# Minibinder variants against a TetR/AcrR family regulator

The target was a TetR/AcrR family transcriptional regulator from Pseudomonadota.

Target sequence: MGRSSQVKAQENRAKIVETACRLFRESGVENVSVAQVMAANAMTVGGFYKHFDSKDALVAEAFALAFDQSQQAWEQVYQRADAAAESRCAALVRQYLRNRATSNRCPLVAFAAPVVTGEVNEACAEAYVSGTEKLFETFVSEMTGADGSPPDAEDEDKARVLFAAMVGARLLAQAVGDAPWVKQMEAAVNKAASRPHRG

Starting binder sequence: GLSPEELKKLREKALAEFVKETEKKRDYIEKHGKKDPEKVAELREKALEAADDFFDAGGKIKDIEPYLAILRALA

Folding the sequences together gives this model.
Amino acid sequence: MGRSSQVKAQENRAKIVETACRLFRESGVENVSVAQVMAANAMTVGGFYKHFDSKDALVAEAFALAFDQSQQAWEQVYQRADAAAESRCAALVRQYLRNRATSNRCPLVAFAAPVVTGEVNEACAEAYVSGTEKLFETFVSEMTGADGSPPDAEDEDKARVLFAAMVGARLLAQAVGDAPWVKQMEAAVNKAASRPHRG
Amino acid sequence: GLSPEELKKLREKALAEFVKETEKKRDYIEKHGKKDPEKVAELREKALEAADDFFDAGGKIKDIEPYLAILRALA
């Protein structure tokens, strides 16, 4: 009886974080209230305060979850690249630029503004920084040829440029739409990711 | 999002396209070799795009491994 109640409470807490993560990615943190998150789970606002002290506490956990989901998704792309004998970096850039769904927006893009403007507290900013650093570090470490050669300093600099370029290209593609210059920009980024590291 | 049945249909369509594009690359290389690297890269890119569609629809590596193995051998 007590363990069943604790399991239910933990399941409810996880549902709140999962729903918040989705809604914040879709609509922006500032456009989603605690009441909306709780209503989407058929729960009361009072139930929220059993688990969280504030909206920002929920936002920080939702940010961490979004970055964890991205890490898992990127790992799957890397595994598929290996299975196809393709560069992990090239495969990730290609897949990253393919994803246009508003319901699955990249946290690098979706959560940047409230962190930059200071509209969320320090814990939220820390979750964003930590999640971004982890995605970046794994991306740079995966800057190898299809043969798996270790990266050198020039490879790492190319990875830094490609990371910035793919994030910028995705932001502009989502904001501007399917203009010809956006398509040309995405093609250029993909071409850069596919060239040997001396290109 | 998409229902499980809609995702299944997308996976089946993407798998059929992946098989088709992989076989096109194999047939091309058997006939012409790799002397035109732009064409070889184009054929590989089409196969990879179909594989991307398959994985986006929830496909697993084990479900297309025989054709991924063909694509690897052609790399």

All structures, and every judgment of whether binding rose, fell or held, were computed rather than measured.

## Design 1: E45L

E45, on the binder's second helix, had no persistent contact with the target. Compared with the starting sequence, E45L produced tighter predicted binding.

The new leucine only grazed target R94. So light a contact hardly explained the gain, and leucine's preference for helices may have contributed. E45L became the baseline.

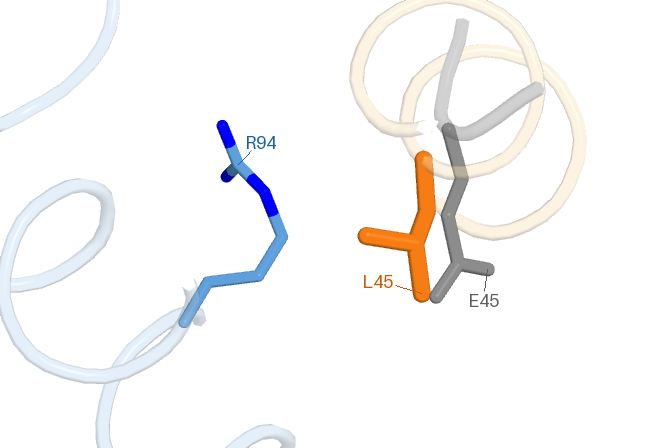
E45L beside target R94, with the old side chain in gray, the new one in orange and the target in blue. Dashes in these pictures mark polar contacts in a single prediction; the description keeps to bonds found in a majority of the models.

## Design 2: L48P/F55R

On the binder's second helix, L48 lay against target E86 and R94, and F55 rested on target R80. In predicted binding, the L48P/F55R variant was severely impaired.

The complex could not be modelled reliably, leaving the new contacts unknown. Proline may have disrupted the helix, and arginine may have been repelled by target R80, but their effects could not be separated. Neither was kept.

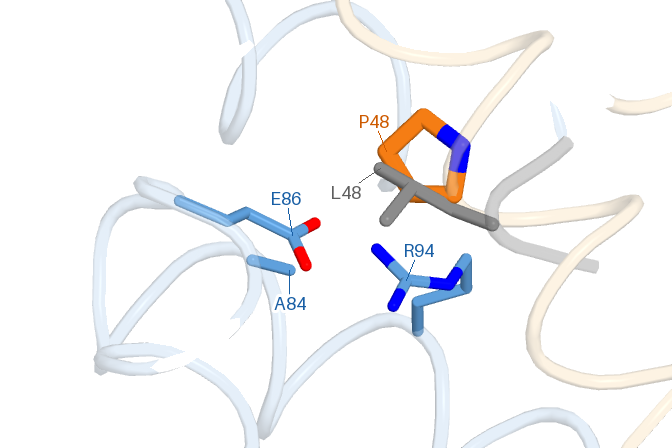
L48P with target A84, E86 and R94.

## Design 3: D52Q/D56A

Both aspartates sat on the binder's second helix. D52 formed salt bridges with target R94 and R98, while D56 paired with R98 and hydrogen-bonded to target Q95. When D52Q/D56A was assessed, the binder was predicted to underperform the baseline.

Q52 hydrogen-bonded to target R94, Q95 and R98, and A56 made no lasting contact. Binder E49 settled against R98, while L48 lost touch with R94. Neutral hydrogen bonds were apparently a poor substitute for charge pairing with these arginines. The baseline stayed at E45L.

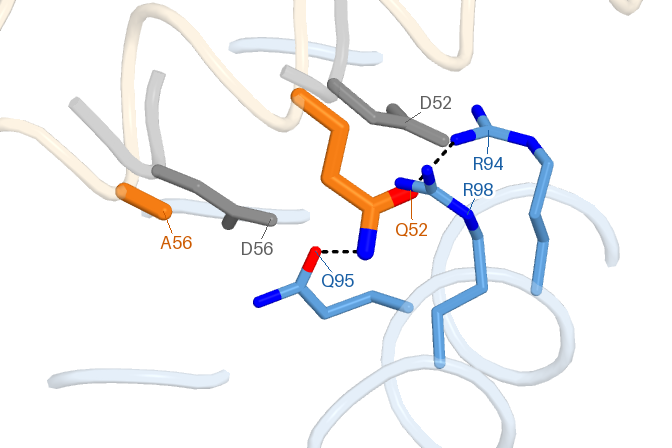
D52Q/D56A with target R94, Q95 and R98.

## Design 4: I29V

I29, on the binder's first helix, had no regular partner on the target. The I29V variant was expected to bind about as well as the baseline.

Valine also stayed clear of the target. Trimming a methylene group away from the interface seemed to matter little, and the replacement was not adopted at this step.

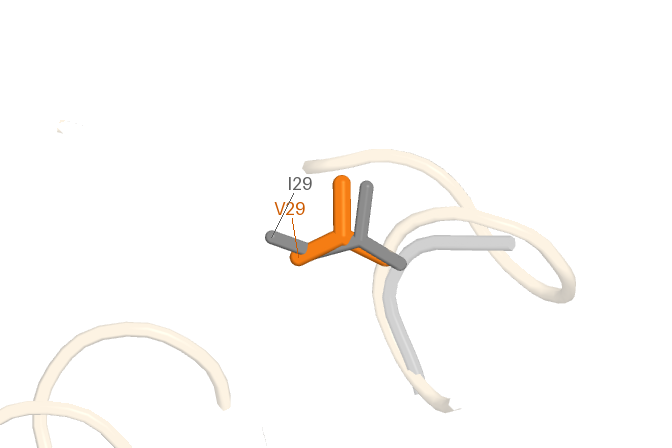
I29V, with no target residue near enough to be drawn.

## Design 5: R44L/D56T

On the binder's second helix, R44 hydrogen-bonded to the backbone of target A84 and A85, and D56 engaged target Q95 and R98. The binder with R44L/D56T was a weaker predicted hit than the baseline.

L44 made no sustained contact. T56 kept the hydrogen bond to Q95 but lost the salt bridge. Target R98 gained packing and a backbone hydrogen bond with binder E49, and lost its packing with D52. Losing either the arginine's hydrogen bonds or the aspartate's charge could have explained the decline. Both replacements were dropped.

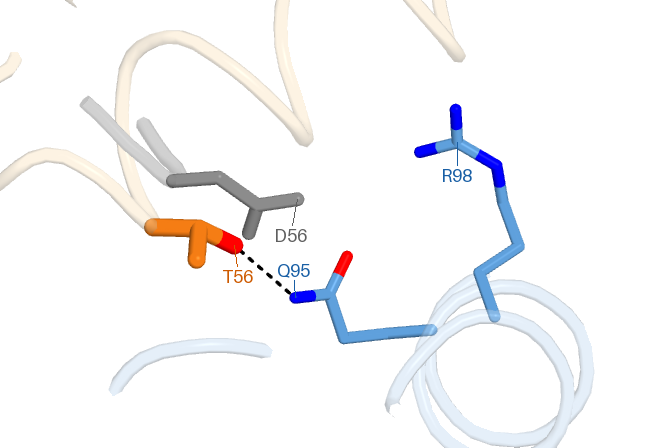
D56T with target Q95 and R98.

## Design 6: L48H

Binder L48, which leaned on target E86 and R94, was here replaced alone. The verdict on L48H was that it was predicted to bind much worse.

No dependable model of the complex emerged. Leucine probably fitted against the hydrocarbon stretches of those charged side chains in a way that a flat, polar ring could not. The baseline retained L48.

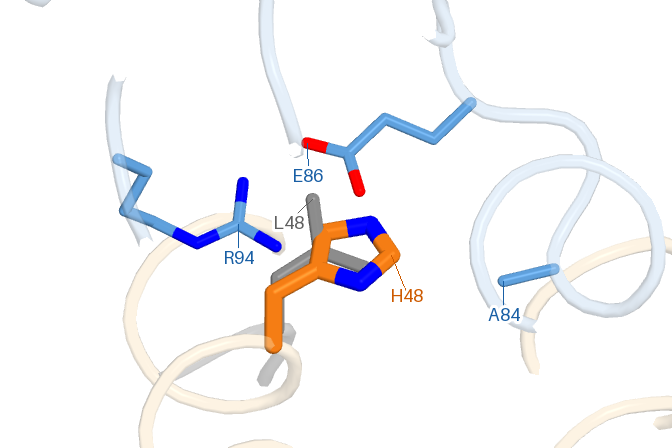
L48H with target A84, E86 and R94.

## Design 7: K25L

K25 sat on the binder's first helix without any consistent target contact. Relative to the baseline, K25L gave tighter computed binding.

Leucine did not engage the target either, so the contacts offered no explanation. Better packing within the binder was one possibility. The baseline became K25L/E45L.

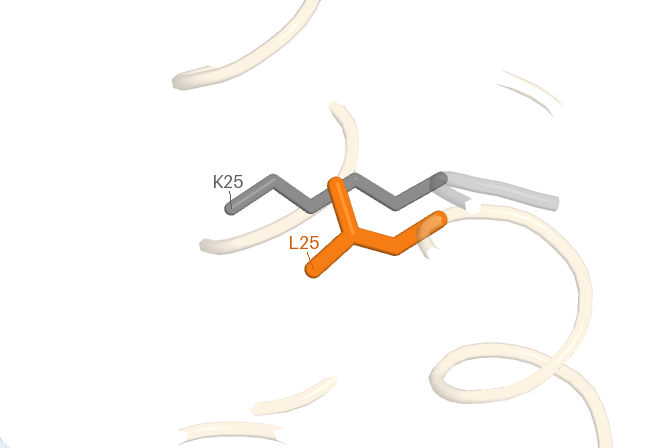
K25L, with no target residue within drawing distance.

## Design 8: L45K

Binder L45, introduced in design 1, brushed target R94. Predicted binding of the L45K variant was impaired.

Lysine lost that faint contact, and its positive charge may have been unwelcome near the arginine. Since leucine had also beaten glutamate, a preference for a nonpolar residue fitted better than charge repulsion alone. L45 stayed.

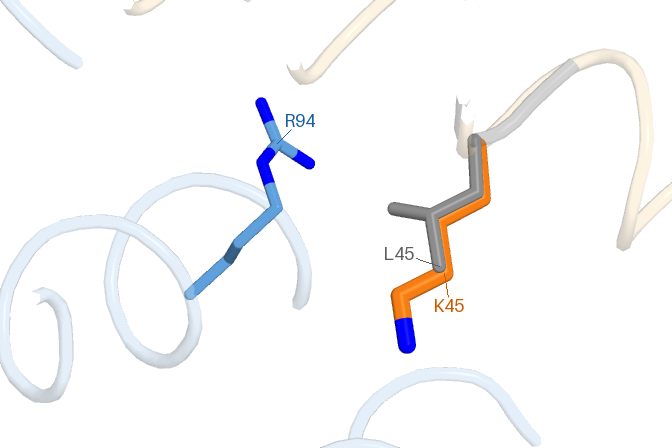
L45K with target R94.

## Design 9: L45D/F55D

Along the binder's second helix, L45 skimmed target R94 and F55 lay against target R80. On assessment, L45D/F55D was predicted to fall far short of the baseline.

D45 had no stable target contact. D55 stayed against R80 and formed a salt bridge with it. R80 also gained a salt bridge with binder D52 and a backbone hydrogen bond with binder A51, while D52 pressed against R94. On the binder's third helix, however, I61 lost target A83 and L68 lost target A84.

The added polar contacts apparently could not offset the lost nonpolar packing, and aspartates may also have weakened the helix. Neither replacement was carried forward.

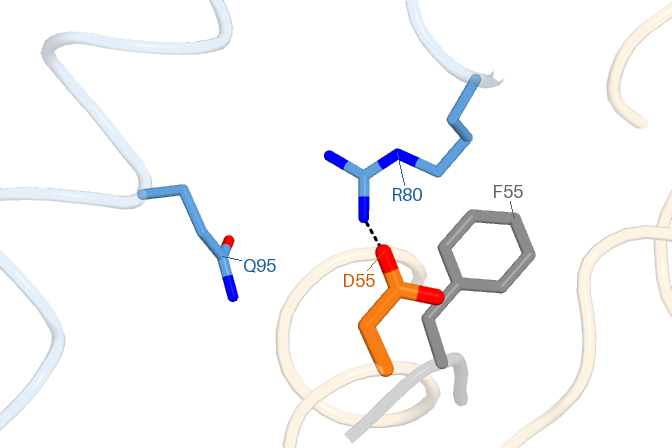
F55D with target R80 and Q95.

## Design 10: I29V/F55Y

Binder I29 lay away from the interface, whereas F55 rested on target R80. The I29V/F55Y variant was expected to bind more avidly than the baseline.

V29 remained out of contact, and Y55 preserved the packing against R80. Tyrosine was the likelier contributor, because I29V alone had been neutral, although that comparison preceded K25L. Its electron-rich ring could suit arginine's positive charge, but no new contact confirmed this. The baseline became K25L/I29V/E45L/F55Y.

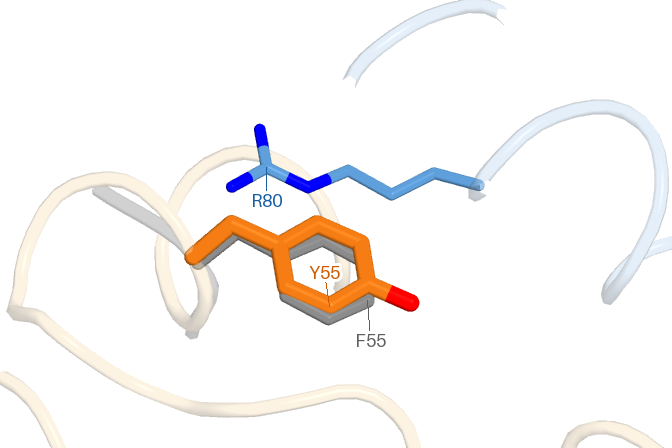
F55Y with target R80.

## Design 11: E38K/L68E

E38, on the binder's second helix, had no lasting target contact. L68, on the third, covered target A83 and A84. The binder carrying E38K/L68E was a far weaker predicted hit than the baseline.

K38 found no partner. E68 still met both alanines, but binder I61 lost A83. Placing a carboxylate against alanine methyl groups was the probable cost, although an effect of the charge reversal at position 38 could not be excluded. The pair was set aside.

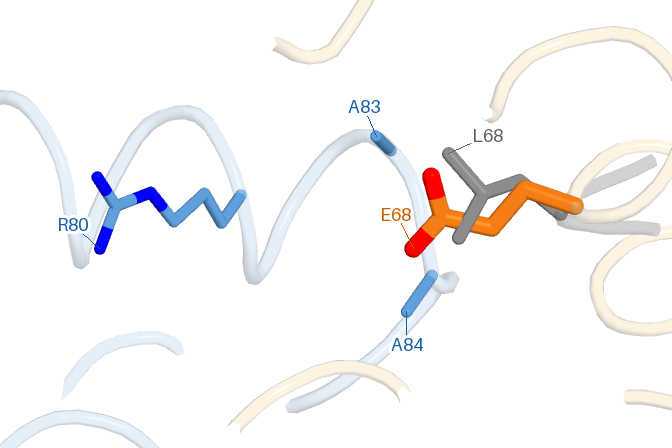
L68E with target R80, A83 and A84.

## Design 12: L68V

Binder L68, seated on target A83 and A84, was next replaced by itself. For L68V, the prediction came down to poorer binding than the baseline.

Valine touched both alanines, and binder L71 now reached A84, but I61 again lost A83. The shorter, beta-branched side chain may have changed how the third helix sat on the target. L68 was retained.

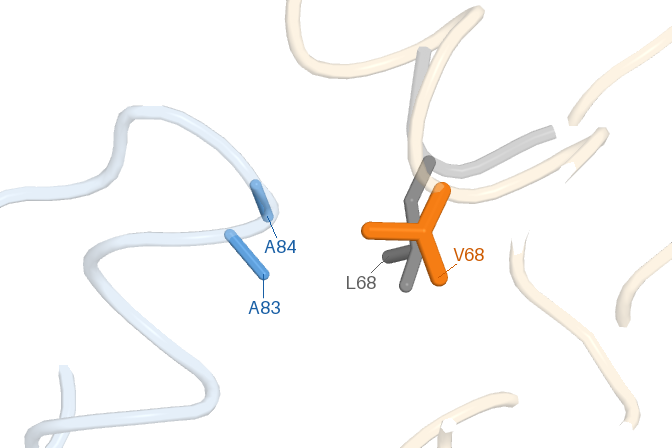
L68V with target A83 and A84.

## Design 13: R72M

R72, on the binder's third helix, hydrogen-bonded to the backbone of target A83 and lay along A83, A84 and A85. Against the baseline, R72M produced much looser predicted binding.

Methionine still touched A83 and A85, but the hydrogen bond and the A84 contact were gone. Backbone carbonyls are often exposed at the end of a helix, so this part of the target probably favored a long hydrogen-bond donor over a purely nonpolar chain. The baseline was unchanged.

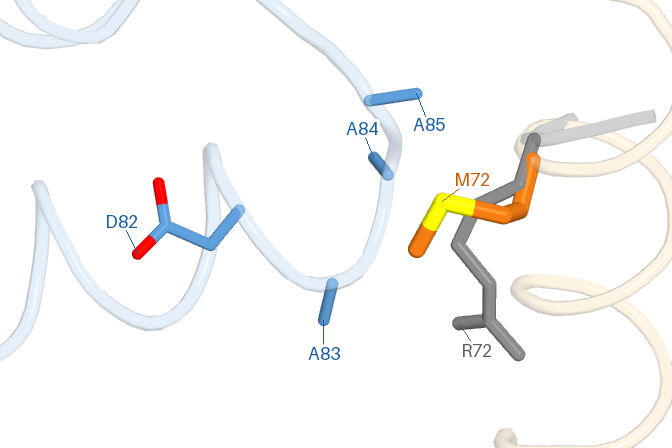
R72M with target D82, A83, A84 and A85.

## Design 14: Y55E/I61W

Binder Y55 rested on target R80, and I61, on the third helix, nestled against target Q79, R80 and A83. In terms of modelled binding, the Y55E/I61W variant was impaired.

E55 formed a salt bridge with R80, and W61 kept R80 and A83 but not Q79. Elsewhere, binder P37 met target P196, L45 met target N190, and D52 hydrogen-bonded to target Q95, while L68 left A83 and A84.

These scattered changes suggested that the binder had shifted. The bulk of tryptophan, the loss of the tyrosine ring or both could have been responsible. Neither replacement was kept.

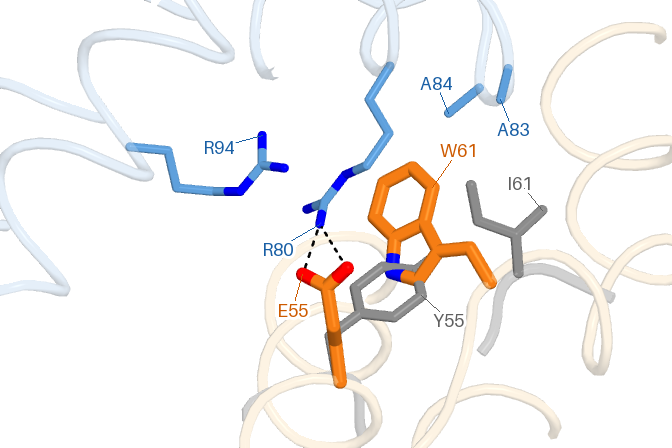
Y55E/I61W with target R80, A83, A84 and R94, the old binder superimposed on the new pose.

## Design 15: L68I

Binder L68, in contact with target A83 and A84, was exchanged for its isomer. Once assessed, L68I was predicted to underperform the baseline.

Isoleucine reached only A83, and binder I61 lost that residue, as it had with glutamate and valine at position 68. With size and hydrophobicity nearly unchanged, the result pointed to leucine's shape. Leucine remained in the baseline.

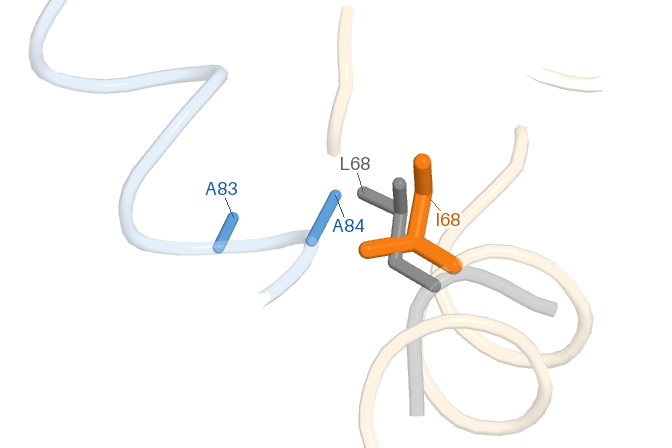
L68I with target A83 and A84.

## Design 16: E38R/L48E

On the binder's second helix, E38 had no regular target partner, and L48 lay against target E86 and R94. The E38R/L48E variant was expected to bind far less avidly than the baseline.

R38 stayed out of contact. E48 gained a salt bridge with R94 but remained against E86, bringing negative charges together. That repulsion and the loss of a nonpolar side chain were plausible causes, the latter consistent with L48H, though E38R was not tested alone. Both replacements were discarded.

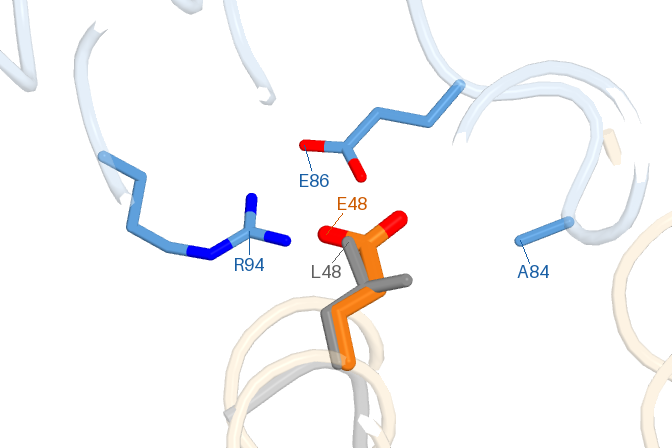
L48E with target A84, E86 and R94.

## Final design and target preferences

The best design overall was design 10, K25L/I29V/E45L/F55Y. It was predicted to bind far better than the starting binder, and its interface was modelled with confidence.

Final binder sequence: GLSPEELKKLREKALAEFVKETEKLRDYVEKHGKKDPEKVAELRLKALEAADDFYDAGGKIKDIEPYLAILRALA

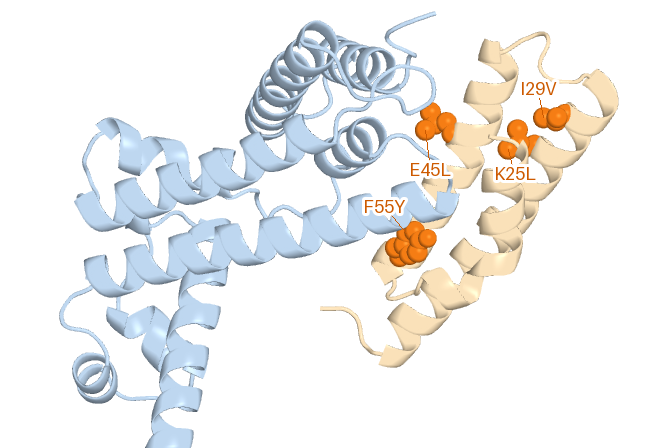
The final complex, with the target in pale blue, the binder in pale orange and the side chains changed by K25L/I29V/E45L/F55Y as orange spheres.

The predictions favored a close fit between the binder's third helix and target Q79 to A85. Binder I61 covered Q79, R80 and A83. Position 68 did best with leucine on A83 and A84, and position 72 with an arginine able to hydrogen-bond to the A83 backbone.

On the binder's second helix, they favored leucine at 48 against target E86 and R94, and an aromatic ring at 55, probably tyrosine, on target R80. Binder D52, D53 and D56 supplied negative charge for target R98, with D52 also reaching R94, and binder R44 held the backbone of A84 and A85. Support for positions 44, 52, 55, 56 and 61 came only from paired replacements, and D53 was never varied. Leucine was also preferred at 45, on the rim of the interface, and at 25, outside it.

The predictions argued against polar residues or proline at binder position 48, charge at 45, beta-branching or an acid at 68, and removal of the aspartates or backbone-binding arginines. Charged replacements at 55 appeared only in weaker designs. Despite the target's arginines, no design that traded a nonpolar or aromatic contact for a new salt bridge improved predicted binding.